Interviewer: The target is a bacterial formylglycine-generating enzyme family protein.

Target sequence: MTYKMPGTLSILVFFVYATSAYAAPPLAAIPYTDPSTGIEFNSIPGGCYLMGDSVGDGDPNERPVHEVCVSAFAIGKTEITNAQYKKFNPEHNSGSSQGSSLQEENQPVVNVTWEDAVAYAEWLSKKSGQNYRLPTEAEWEYAARAGSSQSRFWGNNPDEACKYANVADMTAKKQWAKWTSFTCDDGYAVSAPAGSFLPNSYGLFDVLGNAWEWCEDVYNSEAYTKLPKNNPVYNGSGEYRVMRGGGWSNGPLGIRSSHRVGLSPDFGHHALGFRLVKTAP

Starting minibinder: MRKKLEELSYEELIEIILYADPDGDYPDFTKEELIEALESNPDLFEEVKEIAKELGKERALEIIEKAE

Structure prediction before any mutation:
């Protein structure tokens, strides 16, 4: 029995459904652009993951590994750039390091405190009518991992780093022959323009490397034993705020999805910036 | 020196050092590397003591003074 032409419509409907359903990325891949700043966001679906040192090569403050569930949110595809930040504070100066500028329009804004980052998010929320904030540490790690349980979203092999991240590379090793670095060459002595490398599976750039990123949480080395499973944010005792992701001068030990450090909320550093989260009002 | 400075948390040590030398790459350092920086730079170590005093970090200052 040969197929008849009426089955052509059924085949076309099946083909359209198959291609549309297959081709439809998670809602997280649909961008939103803030009209006043040009900041691009991807929607991240809610979900659960194992937070912490799942590989076992990390530090004690990355333990215990524990299940965390986060509600859906949108997160910036890149760190906030100098151009985007200067709409809030035109006088800001990200400075220079090693004779290279950190002030270029598309470089990440750095030398911003946690308090500065919060003030920026509050300013943009008022200006736009949207709900902008720093990511929680749990949201940040969920987004950075993008479904990976490995040390880095590209895998456990640090030698792949220069496709995905601006990190301490072979150029640094040539100058300081004794220091461990990544074995590749990313071509940058300081921060790169935001989004210069391959993204993770959620379409996010520079979550590892380029600049460290402020998170909302109060830092506590024991926080992982003190948090609820759903939408955790540590707001208990502590004088420090969480920073994540590592920067352009970090080697393989610092460039891991589970690596975490605390810093005083009134400090700025030339390798430390931030990205934003957007939630429903 | 090293044994005493290990009693500080990383966060305490990094905060005090950054106030003393704000242009350093210290957030990229391990705690071991921070202690080595202090051991190899007496001027930095003296400034770290003064900063711990100025910040009112009594416990940290006690530890740092005993590390001499």
């Amino acid at each position: 029995m040969t197929y008849k032409m009426p089955g052509t419509l059924s085949i076309l409907v099946f083909f359209v459904y198959a291609t549309s359903a297959y081709a439809a990325p998670p809602l997280a891949a649909i961008p939103y652009t803030d009209p006043s700043t040009g900041i691009e966001f991807n929607s991240i679906p809610g979900g659960c993951y194992l937070m912490g040192d799942s590989v076992g090569d990390g530090d004690p403050n990355e333990r215990p590994v524990h299940e965390v569930c986060v509600s859906a949110f949108a997160i910036g595809k890149t760190e906030i750039t100098n151009a985007q930040y200067k709409k809030f504070n035109p006088e800001h100066n990200s400075g220079s390091s090693q004779g290279s500028s950190l002030q270029e329009e598309n470089q990440p804004v750095v030398n911003v405190t946690w308090e500065d980052a919060v003030a920026y998010a509050e300013w943009l929320s008022k200006k736009s009518g949207q709900n902008y904030r720093l990511p929680t540490e749990a949201e940040w790690e969920y987004a950075a991992r993008a479904g990976s349980s490995q040390s880095r979203f590209w895998g456990n092999n640090p030698d792949e780093a220069c496709k995905y991240a601006n990190v301490a590379d072979m150029t640094a090793k040539k100058q300081w022959a004794k220091w461990t670095s990544f074995t590749c060459d990313d071509g940058y002595a300081v921060s790169a323009p935001a989004g210069s490398f391959l993204p993770n599976s959620y379409g996010l750039f520079d979550v590892l490397g380029n600049a460290w990123e402020w998170c909302e949480d109060v830092y506590n080395s024991e926080a992982y034993t003190k948090l609820p499973k759903n939408n955790p944010v540590y707001n208990g005792s502590g004088e420090y705020r969480v920073m994540r992701g590592g920067g352009w001068s970090n080697g393989p030990l610092g460039i891991r999805s589970s690596h975490r450090v605390g810093l005083s909320p009134d400090f700025g550093h030339h390798a430390l910036g931030f990205r934003l989260v957007k939630t429903a009002p | 020196m090293r044994k005493k400075l290990e009693e500080l948390s990383y966060e305490e040590l990094i905060e005090i050092i950054l106030y003393a030398d704000p242009d350093g790459d210290y957030p990229d350092f391990t705690k071991e590397e921070l202690i080595e920086a202090l051991e190899s730079n007496p001027d930095l170590f003296e400034e770290v003591k003064e900063i711990a005093k100025e910040l009112g970090k009594e416990r940290a200052l006690e530890i740092i003074e005993k590390a001499e």

Designer: Every structure and outcome here is a computed prediction, not a measurement.

Interviewer: The first candidate changes binder Gly24 to Ile and Pro27 to Phe, in helix 3. Both original residues contact target His269, the glycine through its backbone.

Designer: It far outperforms the start in silico and becomes the current lead. Phe27 nestles among target Trp212, Met243, Val261, Leu263 and His269, while Ile24 only grazes the surface. Filling that largely hydrophobic pocket probably helps, though the changes come together.

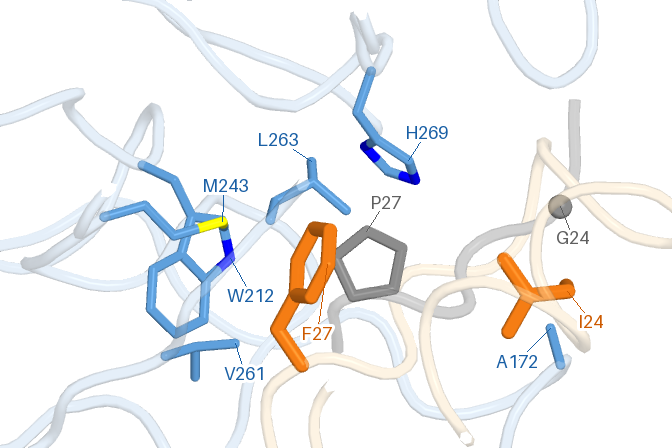
Binder Gly24 to Ile and Pro27 to Phe near target Trp212, Met243 and His269, with old side chains gray, new ones orange and target residues blue. These views use one predicted model apiece and draw its polar contacts as dashes; a bond that most other predictions lack is treated as absent in the text.

Interviewer: What about Ile14 to Met, Asp25 to Arg and Tyr26 to Ala? Ile14, in helix 2, brushes target Leu263 and Tyr26 brushes Trp176, while Asp25 hydrogen-bonds to Trp212, Ser249 and Asn250.

Designer: This underperforms the current lead. Met14 reaches target Val261, Arg25 meets Trp179 and Ser249, and Ala26 has no lasting contact. The binder moves, and its Leu18 and Phe27 lose target Phe267 and Leu263, respectively, which may outweigh the gains.

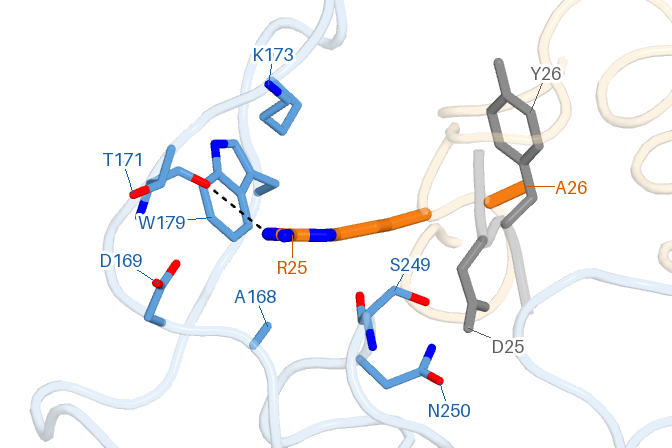
Binder Asp25 to Arg and Tyr26 to Ala, with target Lys173, Trp179, Ser249 and Asn250.

Interviewer: Next come Ile14 to Leu, Ile24 to Pro and Phe29 to Met. Both isoleucines make only glancing contact, and Phe29, in a loop, rests against target Lys173, Trp176 and Trp179.

Designer: The candidate outperforms by a wide margin and becomes the current lead. Pro24 fits against target Trp248, Ser249, His269 and His270, with a backbone hydrogen bond to Ser249. Leu14 skims Val261, and Met29 retains Trp179. Proline's compact, rigid ring may suit this spot, although its contribution isn't isolated.

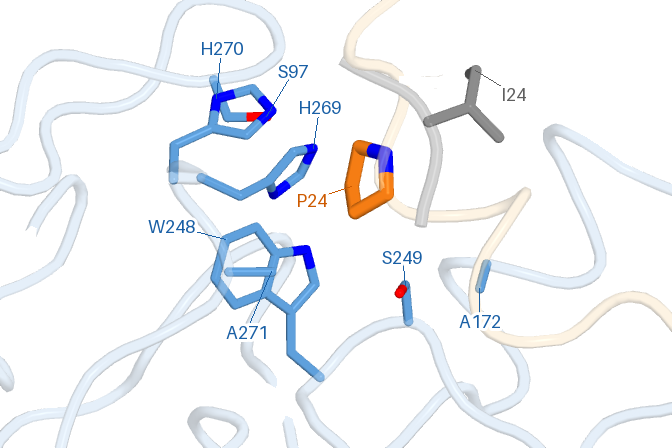
Binder Ile24 to Pro, with target Trp248, Ser249, His269 and His270.

Interviewer: In helix 2, Glu15 touches target Leu263 and hydrogen-bonds to Ser264, near the like-charged Asp266. Leu18 lies against Phe267 and His269. What happens with Glu15 to Gly and Leu18 to Val?

Designer: The design underperforms badly. Both smaller residues hardly reach target Leu263, the binder shifts, and its Pro24 loses Trp248 and Ser249. Any relief of charge repulsion seems outweighed by lost packing, and glycine may also loosen the helix.

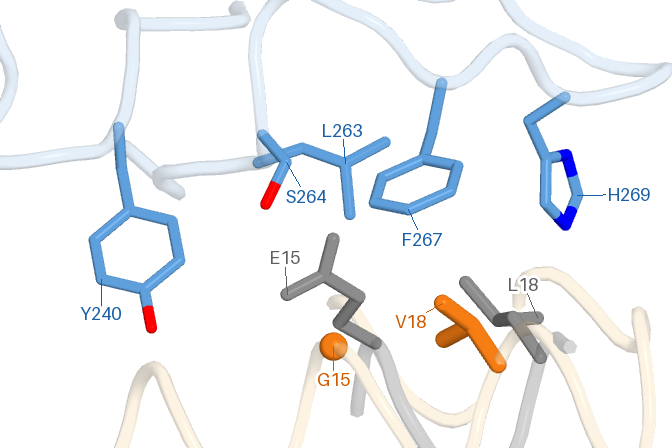
Binder Glu15 to Gly and Leu18 to Val, with target Leu263, Ser264, Phe267 and His269.

Interviewer: Suppose we change Glu15 to Arg and Pro24 to Val. Both existing residues hydrogen-bond to target serines, Ser264 and Ser249 respectively.

Designer: That falls far below the current lead in silico, with no reliable binding arrangement predicted. Arginine might seem a match for target Asp266, but any benefit is hidden, perhaps by losing the glutamate's hydrogen bond or the proline's fit.

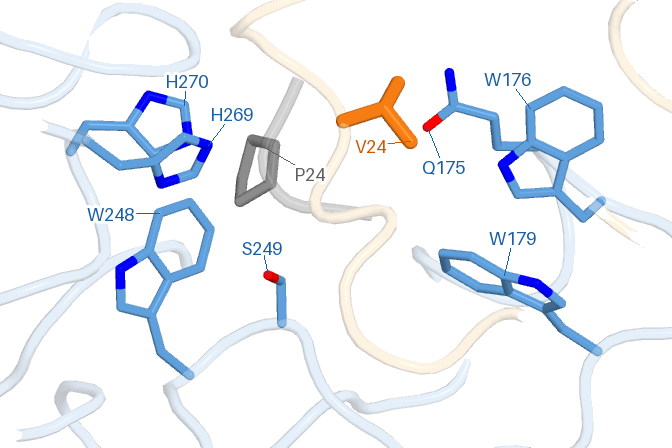
Binder Pro24 to Val, with target Trp248, Ser249, His269 and His270.

Interviewer: How about Leu18 to Met, Pro22 to Ile and Phe27 to Trp? Leu18 covers target Phe267, the loop backbone at Pro22 bonds to His269 and His270, and Phe27 fills the Trp212 pocket.

Designer: It underperforms heavily. Met18 keeps the leucine's partners, but Ile22 makes no stable contact. Trp27 hydrogen-bonds to target His269 while giving up Leu263, Ala271 and Asn250, and binder Pro24 loses Trp248. The larger ring or the altered loop could be unseating this stretch.

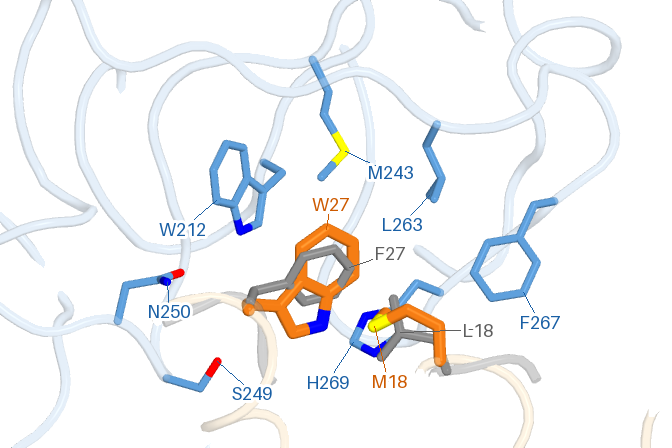
Binder Phe27 to Trp and Leu18 to Met, with target Trp212, Met243, Phe267 and His269.

Interviewer: Now take Glu15 to Asp, Leu18 to Phe and Phe27 to Asn. The original residues engage target Ser264, Phe267 and the Trp212 pocket, respectively.

Designer: The candidate greatly underperforms, and its placement is uncertain. Small, polar asparagine would probably leave the pocket underfilled, though a shorter acid at 15 or extra bulk at 18 could also hurt.

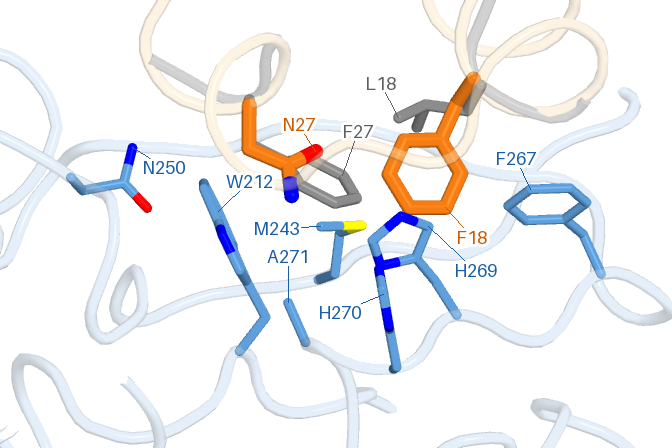
Binder Phe27 to Asn and Leu18 to Phe, overlaid on the current lead's pose, with target Trp212, Met243 and Phe267.

Interviewer: And Tyr10 to Arg, Phe27 to His and Glu33 to Asp? Besides Phe27's pocket contacts, Tyr10 in helix 2 leans on target Val261, and Glu33 in helix 4 on Trp179.

Designer: Here it underperforms severely, without a dependable docked structure. Histidine keeps a ring but is more polar, which may suit the pocket poorly. The other changes could disturb packing too.

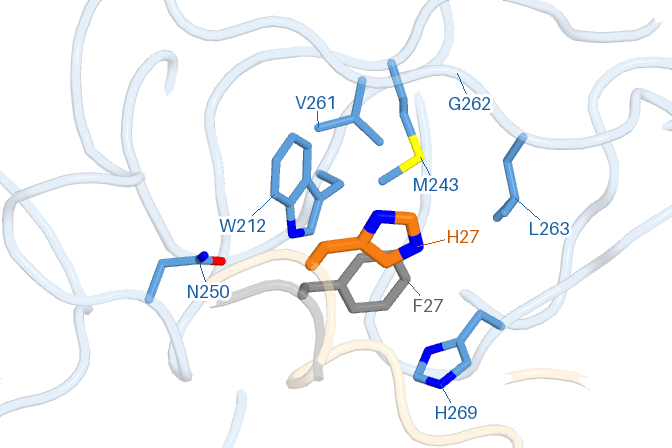
Binder Phe27 to His, overlaid on the current lead's pose, with target Trp212, Met243 and Leu263.

Interviewer: Leu14 only skims target Val261, and Asp25 now just brushes Trp176 and Ser249. What do Leu14 to Met and Asp25 to Met do?

Designer: They roughly match the current lead, which stays. Met14 settles against target Val261 and Leu263, and Met25 against Lys173 and Trp179. Extra contact at these positions brings no evident net benefit.

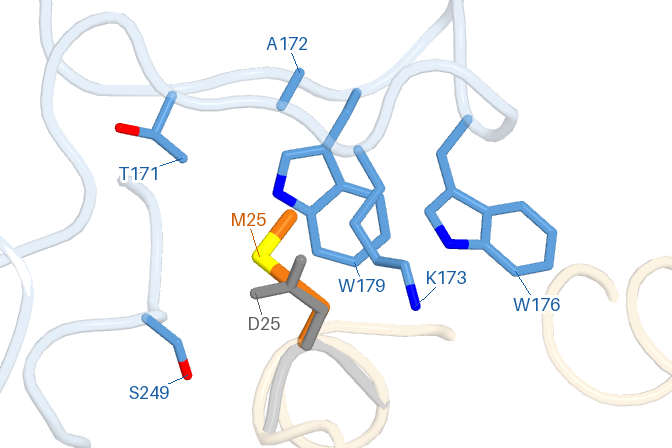
Binder Asp25 to Met, with target Lys173, Trp176 and Trp179.

Interviewer: Consider Pro24 to Tyr and Met29 to Trp. The proline sits by target Trp248 and Ser249, and the methionine against Trp179.

Designer: In silico, the pair underperforms by a long way. Trp29 touches target Trp176 and Trp179, but Tyr24 has only a backbone bond to His269. The binder repositions, and its Glu15 loses Leu263. Tyrosine may be unable to copy proline's close fit.

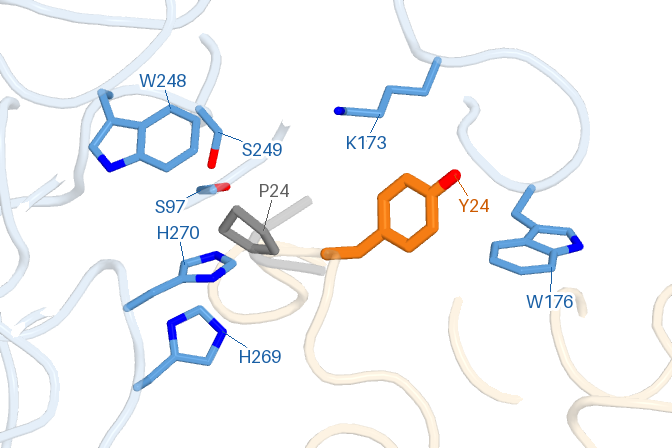
Binder Pro24 to Tyr, with target Trp248, Ser249, His269 and His270.

Interviewer: What of Glu11 to Tyr, Asp23 to His and Asp28 to Asn? Glu11, in helix 2, hydrogen-bonds to target Tyr219, Asp23 grazes Trp176 and His269, and Asp28 bonds to Asn250 and the Gly251 backbone.

Designer: This one substantially underperforms and has no trustworthy placement. Carboxylates are good hydrogen-bond acceptors, so replacing those at 11 and 28 plausibly weakens polar anchors, but the effects can't be separated.

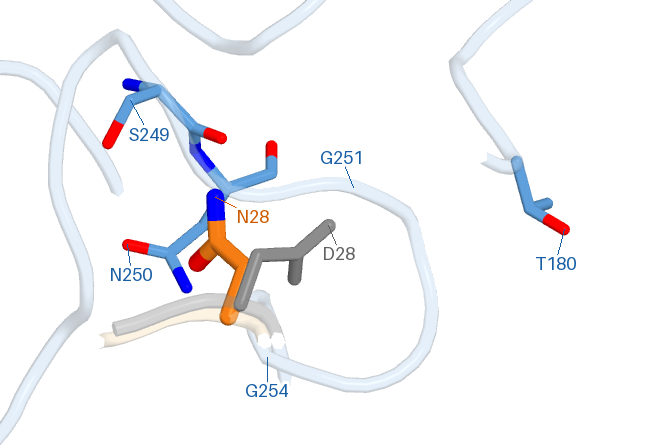
Binder Asp28 to Asn, overlaid on the current lead's pose, with target Asn250 and Gly251.

Interviewer: Then there are Tyr19 to Phe, Phe27 to Glu and Met29 to Leu. These positions contact target Phe267, the Trp212 pocket and Trp179, respectively.

Designer: The result is far poorer in silico, with no convincing complex. Burying a charge among hydrophobic side chains is costly, making Glu27 the likeliest cause beside the more conservative changes.

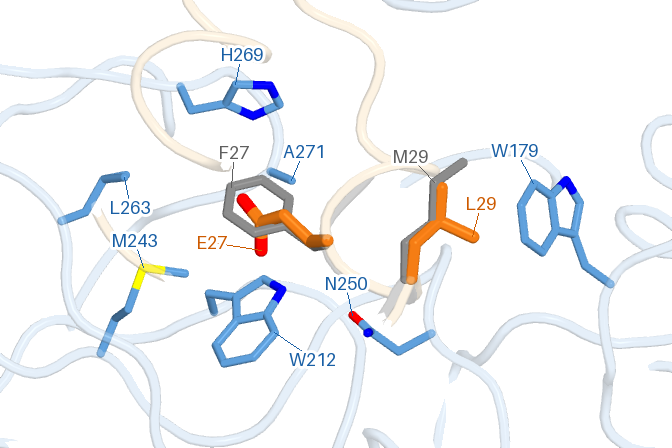
Binder Phe27 to Glu and Met29 to Leu, overlaid on the current lead's pose, with target Trp179, Trp212 and Met243.

Interviewer: How do Asp25 to Asn, Thr30 to Ser and Glu47 to Lys fare? Asp25 lightly touches target Trp176 and Ser249. Thr30, in a loop, and Glu47, in helix 5, have no persistent target partners.

Designer: Together they outperform the current lead and replace it. Asn25 only brushes target Lys173, Trp176 and Ser249, while Ser30 and Lys47 stay clear. The contacts don't explain the gain.

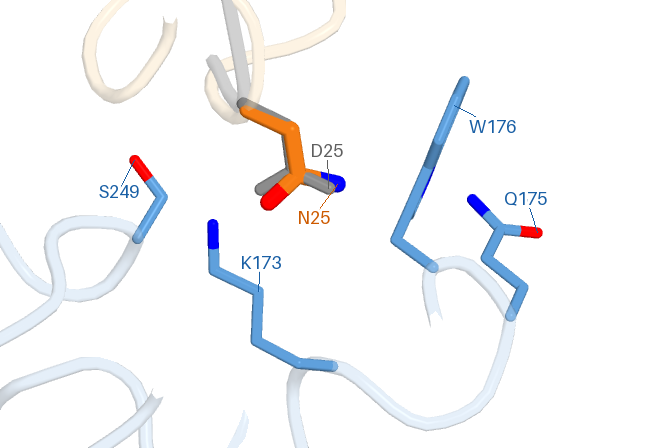
Binder Asp25 to Asn, with target Lys173, Trp176 and Ser249.

Interviewer: What about Ala37 to Val in helix 4, with Val48 to Ser and Ile51 to Lys in helix 5? None of the original residues consistently meets the target.

Designer: The candidate underperforms. Val37 gains target Trp176, and Ser48 and Lys51 remain off the interface, but binder Leu14 and Glu15 lose their hold on Leu263. Removing hydrophobic side chains from helix 5 might unsettle the binder's fold.

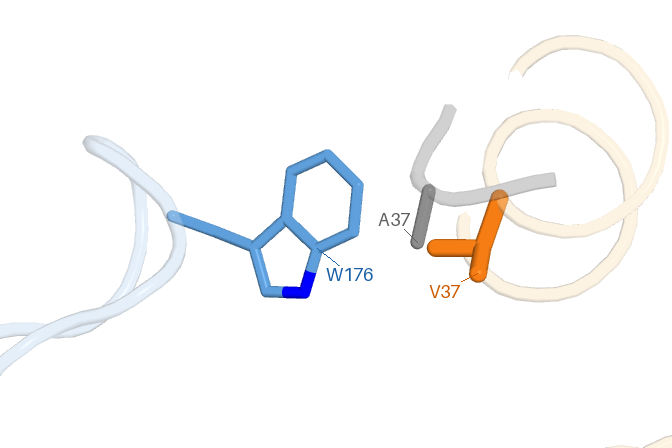
Binder Ala37 to Val, with target Trp176.

Interviewer: Take Glu11 to Tyr, Leu14 to Phe and Asn25 to Asp. Glu11 bonds to target Tyr219 and touches Tyr240 and Gly262, Leu14 now rests on Leu263, and Asn25 makes light contact around Trp176.

Designer: It underperforms sharply, and no clear binding mode emerges. Earlier leads tolerate Asp25, so crowding from the aromatic rings or loss of Glu11's hydrogen bond seems more likely.

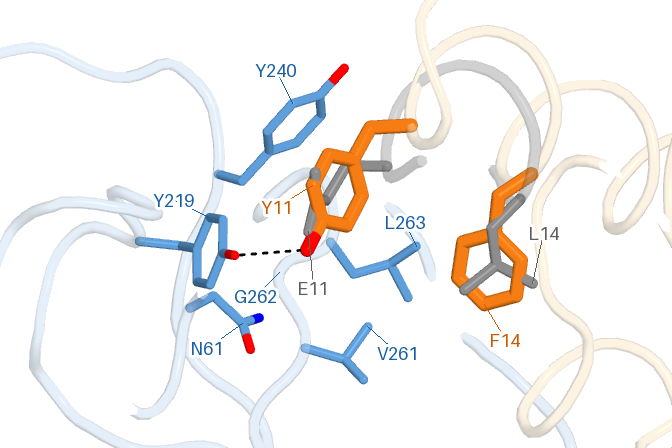
Binder Glu11 to Tyr and Leu14 to Phe, with target Tyr219, Tyr240 and Leu263.

Interviewer: Which design is best overall?

Designer: The current lead, carrying Ile14 to Leu, Gly24 to Pro, Asp25 to Asn, Pro27 to Phe, Phe29 to Met, Thr30 to Ser and Glu47 to Lys. It far outperforms the start in silico, with a confidently predicted interface.

Final sequence: MRKKLEELSYEELLEIILYADPDPNYFDMSKEELIEALESNPDLFEKVKEIAKELGKERALEIIEKAE

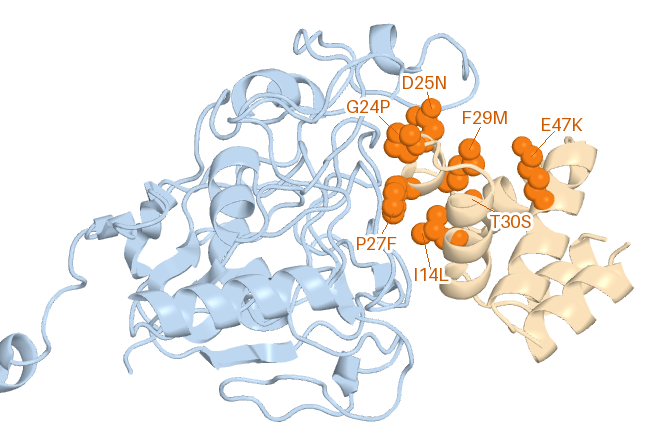
The final complex, with the target pale blue, the binder pale orange and side chains differing from the start as orange spheres.

Interviewer: What does this target want from a binder?

Designer: The predictions favor Phe27 in the target's pocket of Trp212, Met243, Leu263, His269 and Ala271, with compact Pro24 against Trp248 and Ser249 and the Pro22 backbone bonded to His269 and His270. Along helix 2, they favor Tyr10, Leu14, Leu18 and Tyr19 covering target Val261, Leu263 and Phe267, with Glu11 and Glu15 hydrogen-bonding to Tyr219 and Ser264. Binder Asp28 engages target Asn250 and Lys173, Met29 and Glu33 meet Trp179, and Lys57 pairs with Glu239. Positions 14 and 25 appear to accept methionine.

The predictions disfavor candidates with polar or oversized residues at 27, substitutes for Pro24, replacements of the acids at 11, 15 and 28, or polar residues at 48 and 51. Since changes always come in groups, each of these preferences remains an inference.